Mutating a nanobody against a tetratricopeptide repeat protein

The target is a tetratricopeptide repeat-containing protein from Selenomonas ruminantium.

Target sequence: MNDSKEVAAYFNRGVCYMQMKSYTNALNDFNVAITINPKFANGYLYYMRGNTYGILGDFDKAIVDHKKALEINPNFEEARRSLQADYENMKMRG

Starting nanobody, numbered sequentially along the chain: QVQLVESGGGLVQAGGSLRLSCAASGFTLSIHDVAWYRQAPGKEREWVAAIGFVGGSTRYADSVKGRFTISRDNAKNTVYLQMNSLKPEDTAVYYCNVKRVNSDGPLEDYWGQGTQVTVSA

Backbone model:
Amino acid sequence: MNDSKEVAAYFNRGVCYMQMKSYTNALNDFNVAITINPKFANGYLYYMRGNTYGILGDFDKAIVDHKKALEINPNFEEARRSLQADYENMKMRG
Amino acid sequence: QVQLVESGGGLVQAGGSLRLSCAASGFTLSIHDVAWYRQAPGKEREWVAAIGFVGGSTRYADSVKGRFTISRDNAKNTVYLQMNSLKPEDTAVYYCNVKRVNSDGPLEDYWGQGTQVTVSA
């Protein structure tokens, strides 16, 4: 098992990249964080990567990640609302 | 240093309007889902509205649909709740809410102190 401080460091840098609108770098950091601990922060890690995919217009991957967040934390209402938005955005694409 | 501050509450007659603000400091709202909740005396806190991170999608409780509008101003790091056609049953303390990960990893809910809305008949 990897150190919880290590996964938090990658996650937090990913969030900083999101704030800078550096979405590819954010994805890279979230990917490393998921590799270390996919259940980090009770689904919030997948929620944030899903949000990043959604900003990039990759709604298929956003849906997968938001569903993963809900599998880890069924009471994660923000992820549920984001999943609903992903489906709506995918419909509007067509 | 992480803080949410609600403002804009007050006393208003039924049929009136108010705009609530939720301003964040110490972190950026633009990458978070933001929700408004309210709590009337003797009742449990209930969800009112939310604005999504992705695509800016908005969701509303049935009791406020068509009357309330949630919006985001990323330049001001602020989320708004425009409340029109107010009813006495909208009387409550209104709170904004964000989930964030602390530096050590736990996911936590952040709440403001709340702003009172009172709608007189």

Every structure and outcome here reflects a computed view of the interface, and none comes from a laboratory measurement.

Q: What happens when the binder takes F53L and S57V, both in CDR2?

A: The variant comes out behind the starting design in the prediction. Binder F53 rests against target M18, N51 and I55, whereas leucine keeps only M18. Binder S57 grazes target A85, and valine has no lasting contact. The aromatic ring probably covers this patch better, though the two mutations are not separated.

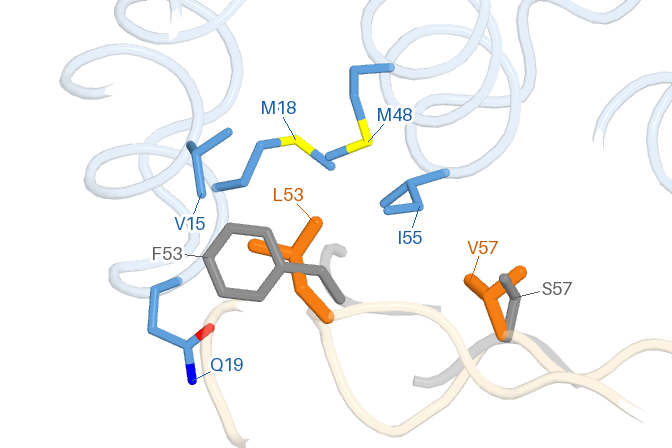
F53L and S57V near target M18, M48 and I55, with the old binder laid onto the new pose, old side chains in gray, new ones in orange and target residues in blue. These views use one predicted model apiece and draw its polar contacts as dashes; the text follows the consensus of the predictions, so the two can differ.

Q: How does the starting design respond to G105A and L107H in CDR3?

A: The prediction puts this pair far behind. Binder L107 originally lies against target A41 and Y44, while G105 brushes target F40 and A41. The variant cannot be placed reliably, so its contacts are unknown. A more polar histidine may suit the patch poorly, or the loop may need glycine's flexibility.

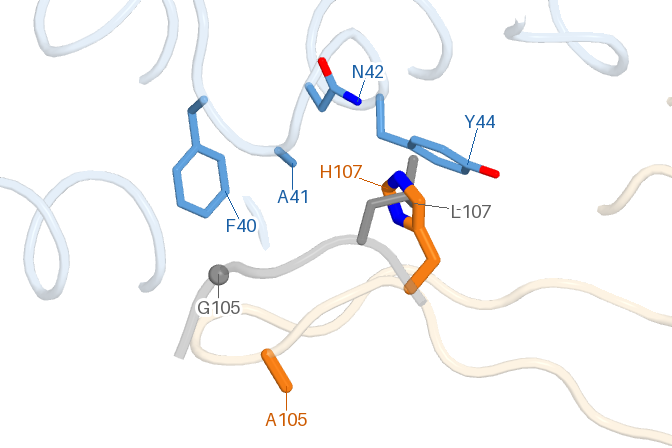
L107H and G105A with target F40, A41, N42 and Y44.

Q: What about I31F in CDR1 together with K99E in CDR3?

A: This step comes out far behind, with no dependable binding arrangement predicted. Binder K99 had formed a salt bridge with target E78, packed against F76 and made a backbone hydrogen bond to Y44. Glutamate reverses its charge and would be expected to repel E78. Phenylalanine could also be too bulky where binder I31 meets target M18 and Q19.

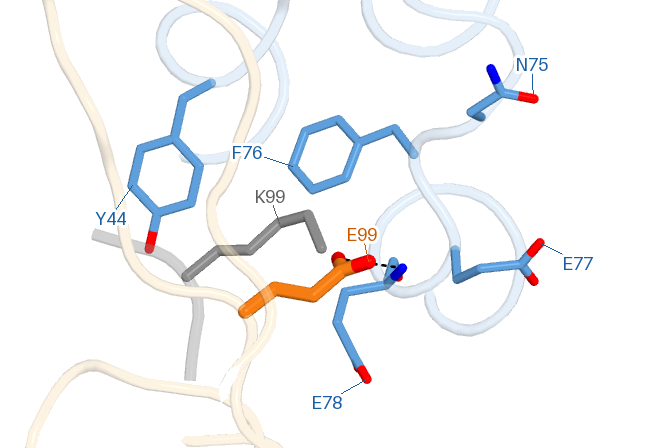
K99E with target Y44, F76 and E78.

Q: Where do F53N in CDR2 and L107K in CDR3 leave the binder?

A: They leave it far behind in the prediction, and its position on the target becomes uncertain. Binder F53 had covered target M18, N51 and I55, and binder L107 had met A41 and Y44. Making one polar and the other charged plausibly gives up nonpolar packing at two sites at once.

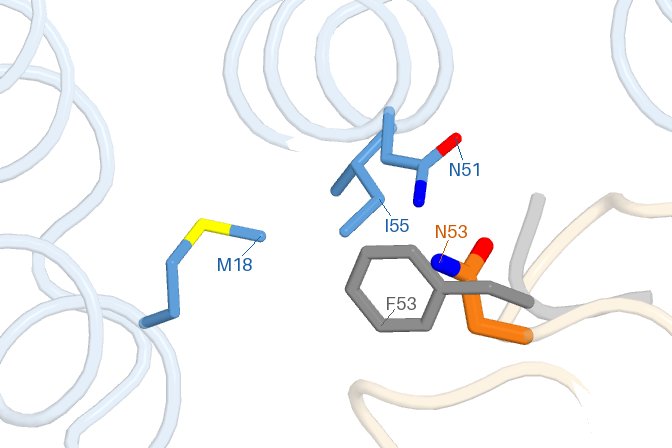
F53N laid onto the earlier design's pose, with target M18, N51 and I55.

Q: What does the single CDR1 mutation H32N do?

A: It comes out behind, so the starting sequence remains the best design so far. Binder H32 only skims target Y44, and the smaller asparagine holds no consistent contact. So faint a contact does little to explain the result.

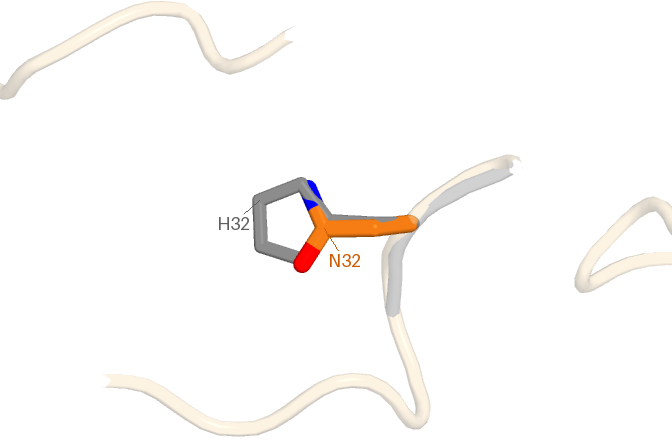
H32N with the old binder laid onto the new pose and no target residue close enough to draw.

Q: How do G52S and G55L, replacing two CDR2 glycines, fare?

A: They come out ahead in the prediction, and both are carried forward in the best design so far. Neither glycine had a stable contact. Now binder L55 rests on target F59, and binder S52 lightly touches target S82. Leucine against an aromatic ring is a plausible hydrophobic gain, although this step alone cannot divide the credit.

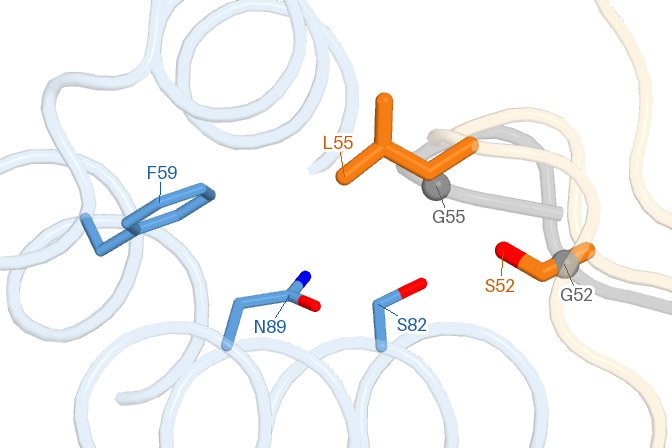
G55L and G52S with target F59, S82 and N89.

Q: What follows from L55V at that new CDR2 leucine?

A: Valine falls behind in the prediction, so leucine stays. The contact with target F59 disappears, suggesting that the side chain needs reach as well as hydrophobic character. Elsewhere, binder R59 loses its packing on target Q84 and its salt bridge with E88, and binder D33 shifts its packing from target E78 to Y47. New packing by binder K99 on target Y44 and binder V101 on target A8 does not appear to compensate.

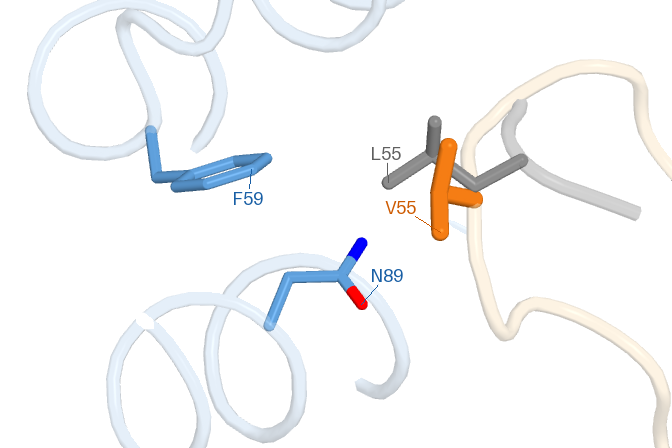
L55V with target F59 and N89.

Q: What is the effect of F53A in CDR2 with S103M in CDR3?

A: The pair lands far behind the best design so far. Alanine at binder position 53 keeps target N51 but loses M18 and I55. Methionine at 103 only grazes target A8 and N12, as serine did, and binder T28 gains packing on target Q19. The missing ring is the likelier cause, in keeping with the F53L and F53N steps, though each includes a second mutation.

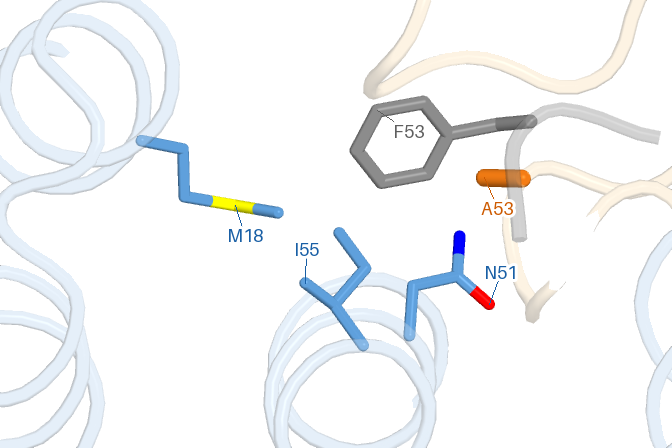
F53A with target M18, N51 and I55.

Q: How does the binder take L55N in CDR2 combined with L107K in CDR3?

A: It comes out far behind, and the prediction finds no convincing placement for it. Binder L55 had rested on target F59, and binder L107 on target A41 and Y44. An amide and a charged side chain are probably poor substitutes for leucine on these largely nonpolar surfaces, but their separate costs are unknown.

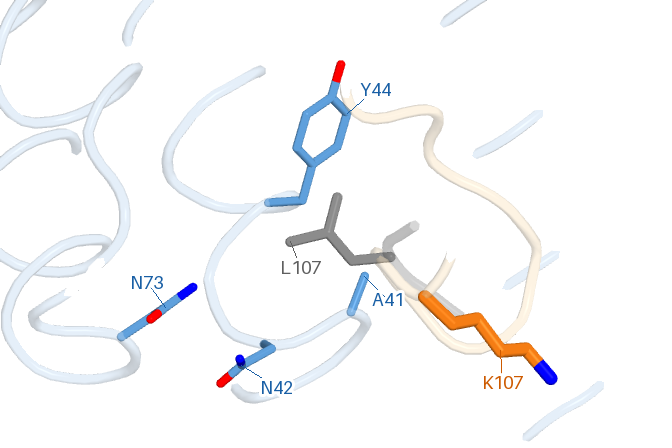
L107K laid onto the earlier design's pose, with target A41, N42, Y44 and N73.

Q: What comes of D33P in CDR1 and S52R in CDR2?

A: This variant trails far behind in the prediction, without a trustworthy pose. Binder D33 had hydrogen-bonded to target Y47 and packed against E78. Proline's side chain cannot make that bond, and it constrains the backbone. Arginine may also crowd the spot where the small binder S52 just reaches target S82.

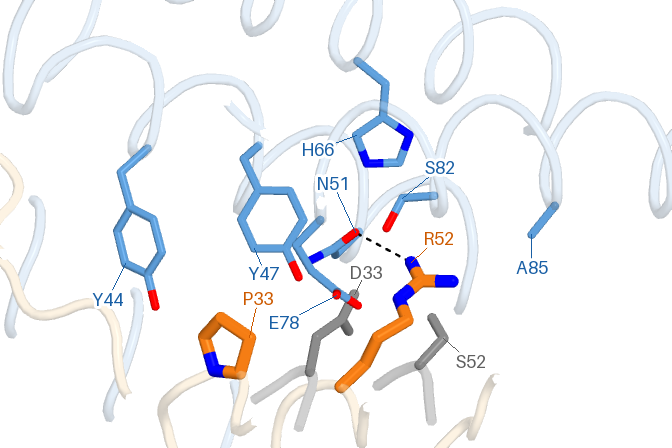
D33P and S52R with target Y47, N51, E78 and S82.

Q: Suppose CDR1 takes both I31P and D33Q. What then?

A: The design ends up far behind, and its new contacts cannot be read with confidence. Proline may distort the loop where binder I31 lies against target M18 and Q19. Glutamine can still form hydrogen bonds, but it is longer than aspartate and may not line up with target Y47. Either mutation could be responsible.

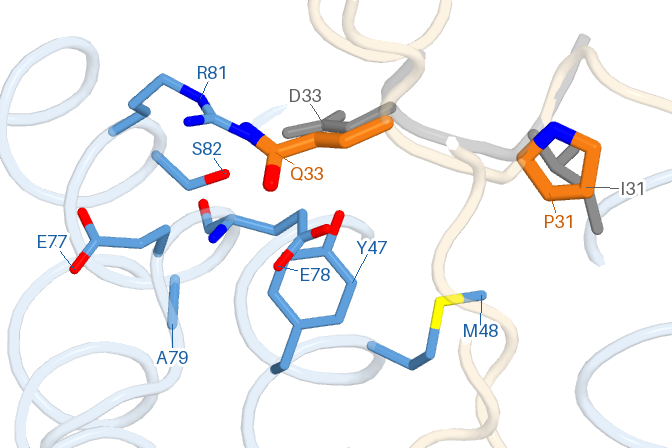
I31P and D33Q laid onto the earlier design's pose, with target Y47, M48, E78, R81 and S82.

Q: How does D33H in CDR1 do alongside L55G in CDR2?

A: Together they come out far behind in the prediction, with no settled position on the target. Returning to glycine removes the side chain that met target F59. Histidine puts a larger, usually neutral ring where binder D33 bonded to target Y47. Both changes plausibly contribute.

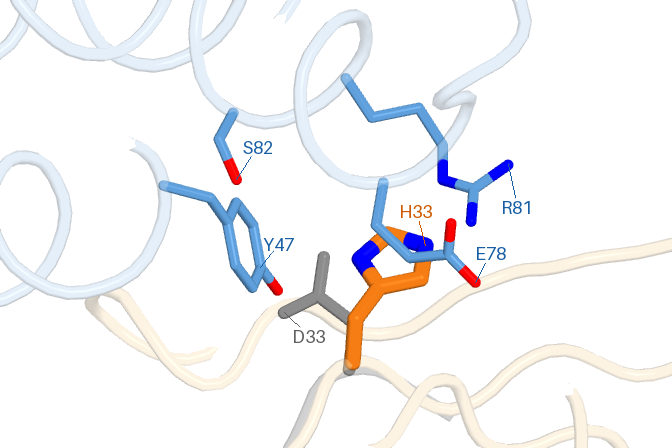
D33H laid onto the earlier design's pose, with target Y47, E78, R81 and S82.

Q: What does S103Y in CDR3 do on its own?

A: It drops the design far behind in the prediction. Binder S103 makes only glancing contact with target A8 and N12, yet with tyrosine the binder can no longer be placed reliably. Those light contacts do not explain so large an effect. Perhaps a rigid ring lacks room or reshapes the loop, whereas the flexible methionine tried earlier could keep serine's contacts.

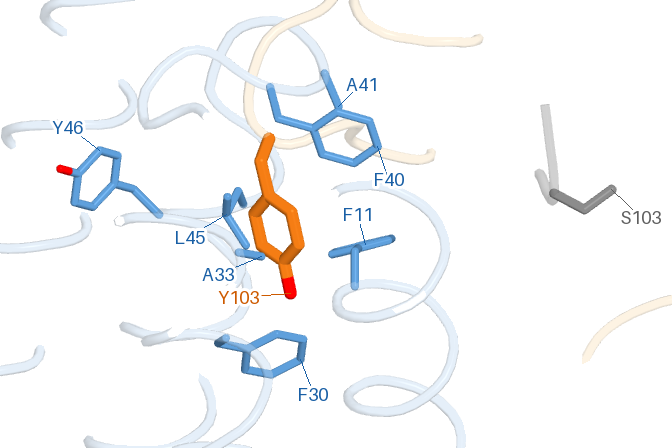
S103Y laid onto the earlier design's pose, with target F11, F30, F40, A41 and Y46.

Q: Where do V54T and S57G, both in CDR2, put the design?

A: They put it ahead in the prediction, and both join the best design so far. Binder V54 lay against target N51 and G54, while threonine meets N51 and I55. Threonine is close to valine in size, and its hydroxyl may suit the polar N51, although no hydrogen bond is seen. Glycine gives up a faint touch on target A85 and may let the loop adjust. Neither mutation can be credited alone.

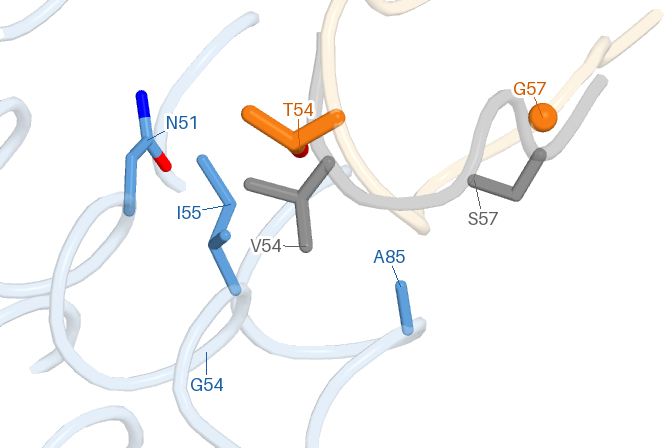
V54T and S57G with target N51, G54, I55 and A85.

Q: What happens with T54L in CDR2 and K99H in CDR3?

A: The prediction leaves this pair far behind and yields no reliable complex. Histidine is shorter than lysine and mostly uncharged, so it is unlikely to keep binder K99's salt bridge with target E78. Leucine may also be too large where binder T54 fits against target N51 and I55.

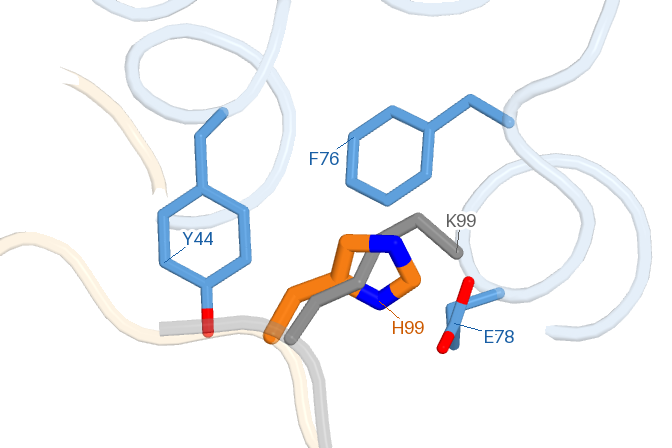
K99H with target Y44, F76 and E78.

Q: How does P106T in CDR3 fare?

A: It comes out ahead in the prediction and is kept. Neither proline nor threonine at this binder position has a persistent contact with the target, so contacts do not explain the gain. Releasing proline's backbone constraint might help CDR3 settle, but that is conjecture.

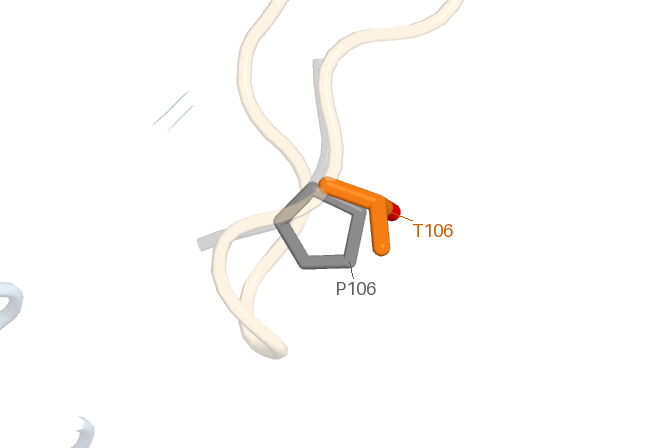
P106T, with no target residue close enough to draw.

The best design overall carries G52S, V54T, G55L, S57G and P106T. It comes out far ahead of the starting design, and its interface is predicted with confidence.

Final sequence: QVQLVESGGGLVQAGGSLRLSCAASGFTLSIHDVAWYRQAPGKEREWVAAISFTLGGTRYADSVKGRFTISRDNAKNTVYLQMNSLKPEDTAVYYCNVKRVNSDGTLEDYWGQGTQVTVSA

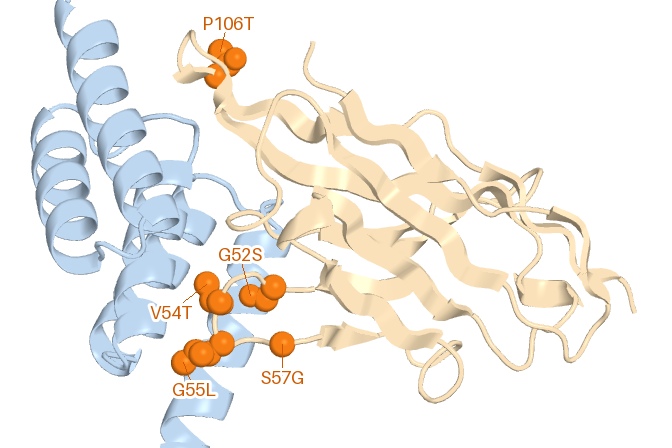
The whole final complex, with the target in pale blue, the binder in pale orange and side chains that differ from the start as orange spheres.

The predictions favor a binder that covers this target's nonpolar patches with side chains of suitable size. In CDR2, that means an aromatic F53 against target M18, M48 and N51, a compact T54 against target N51 and I55, and a leucine at 55 long enough to reach target F59. Aliphatic side chains serve in the other loops too: binder I31 meets target M18 and Q19, binder V101 meets target F11, F40, A41 and Y44, and binder L107 meets target N42 and Y44.

The favored designs also keep specific polar partners. Binder D33 hydrogen-bonds to target Y47, and the positive binder residues K99 and R59 pair with target E78 and E88, respectively. At the margins, the best design has small residues at binder positions 52, 57 and 103, and threonine in place of proline at 106.

The predictions argue most directly against shortening L55 to valine, putting tyrosine at 103 or exchanging H32 for asparagine, since each is tested alone. On the less certain evidence of paired mutations, they also discourage removing the ring at 53, making 107 polar or charged, losing the positive charge at 99, and replacing I31 or D33.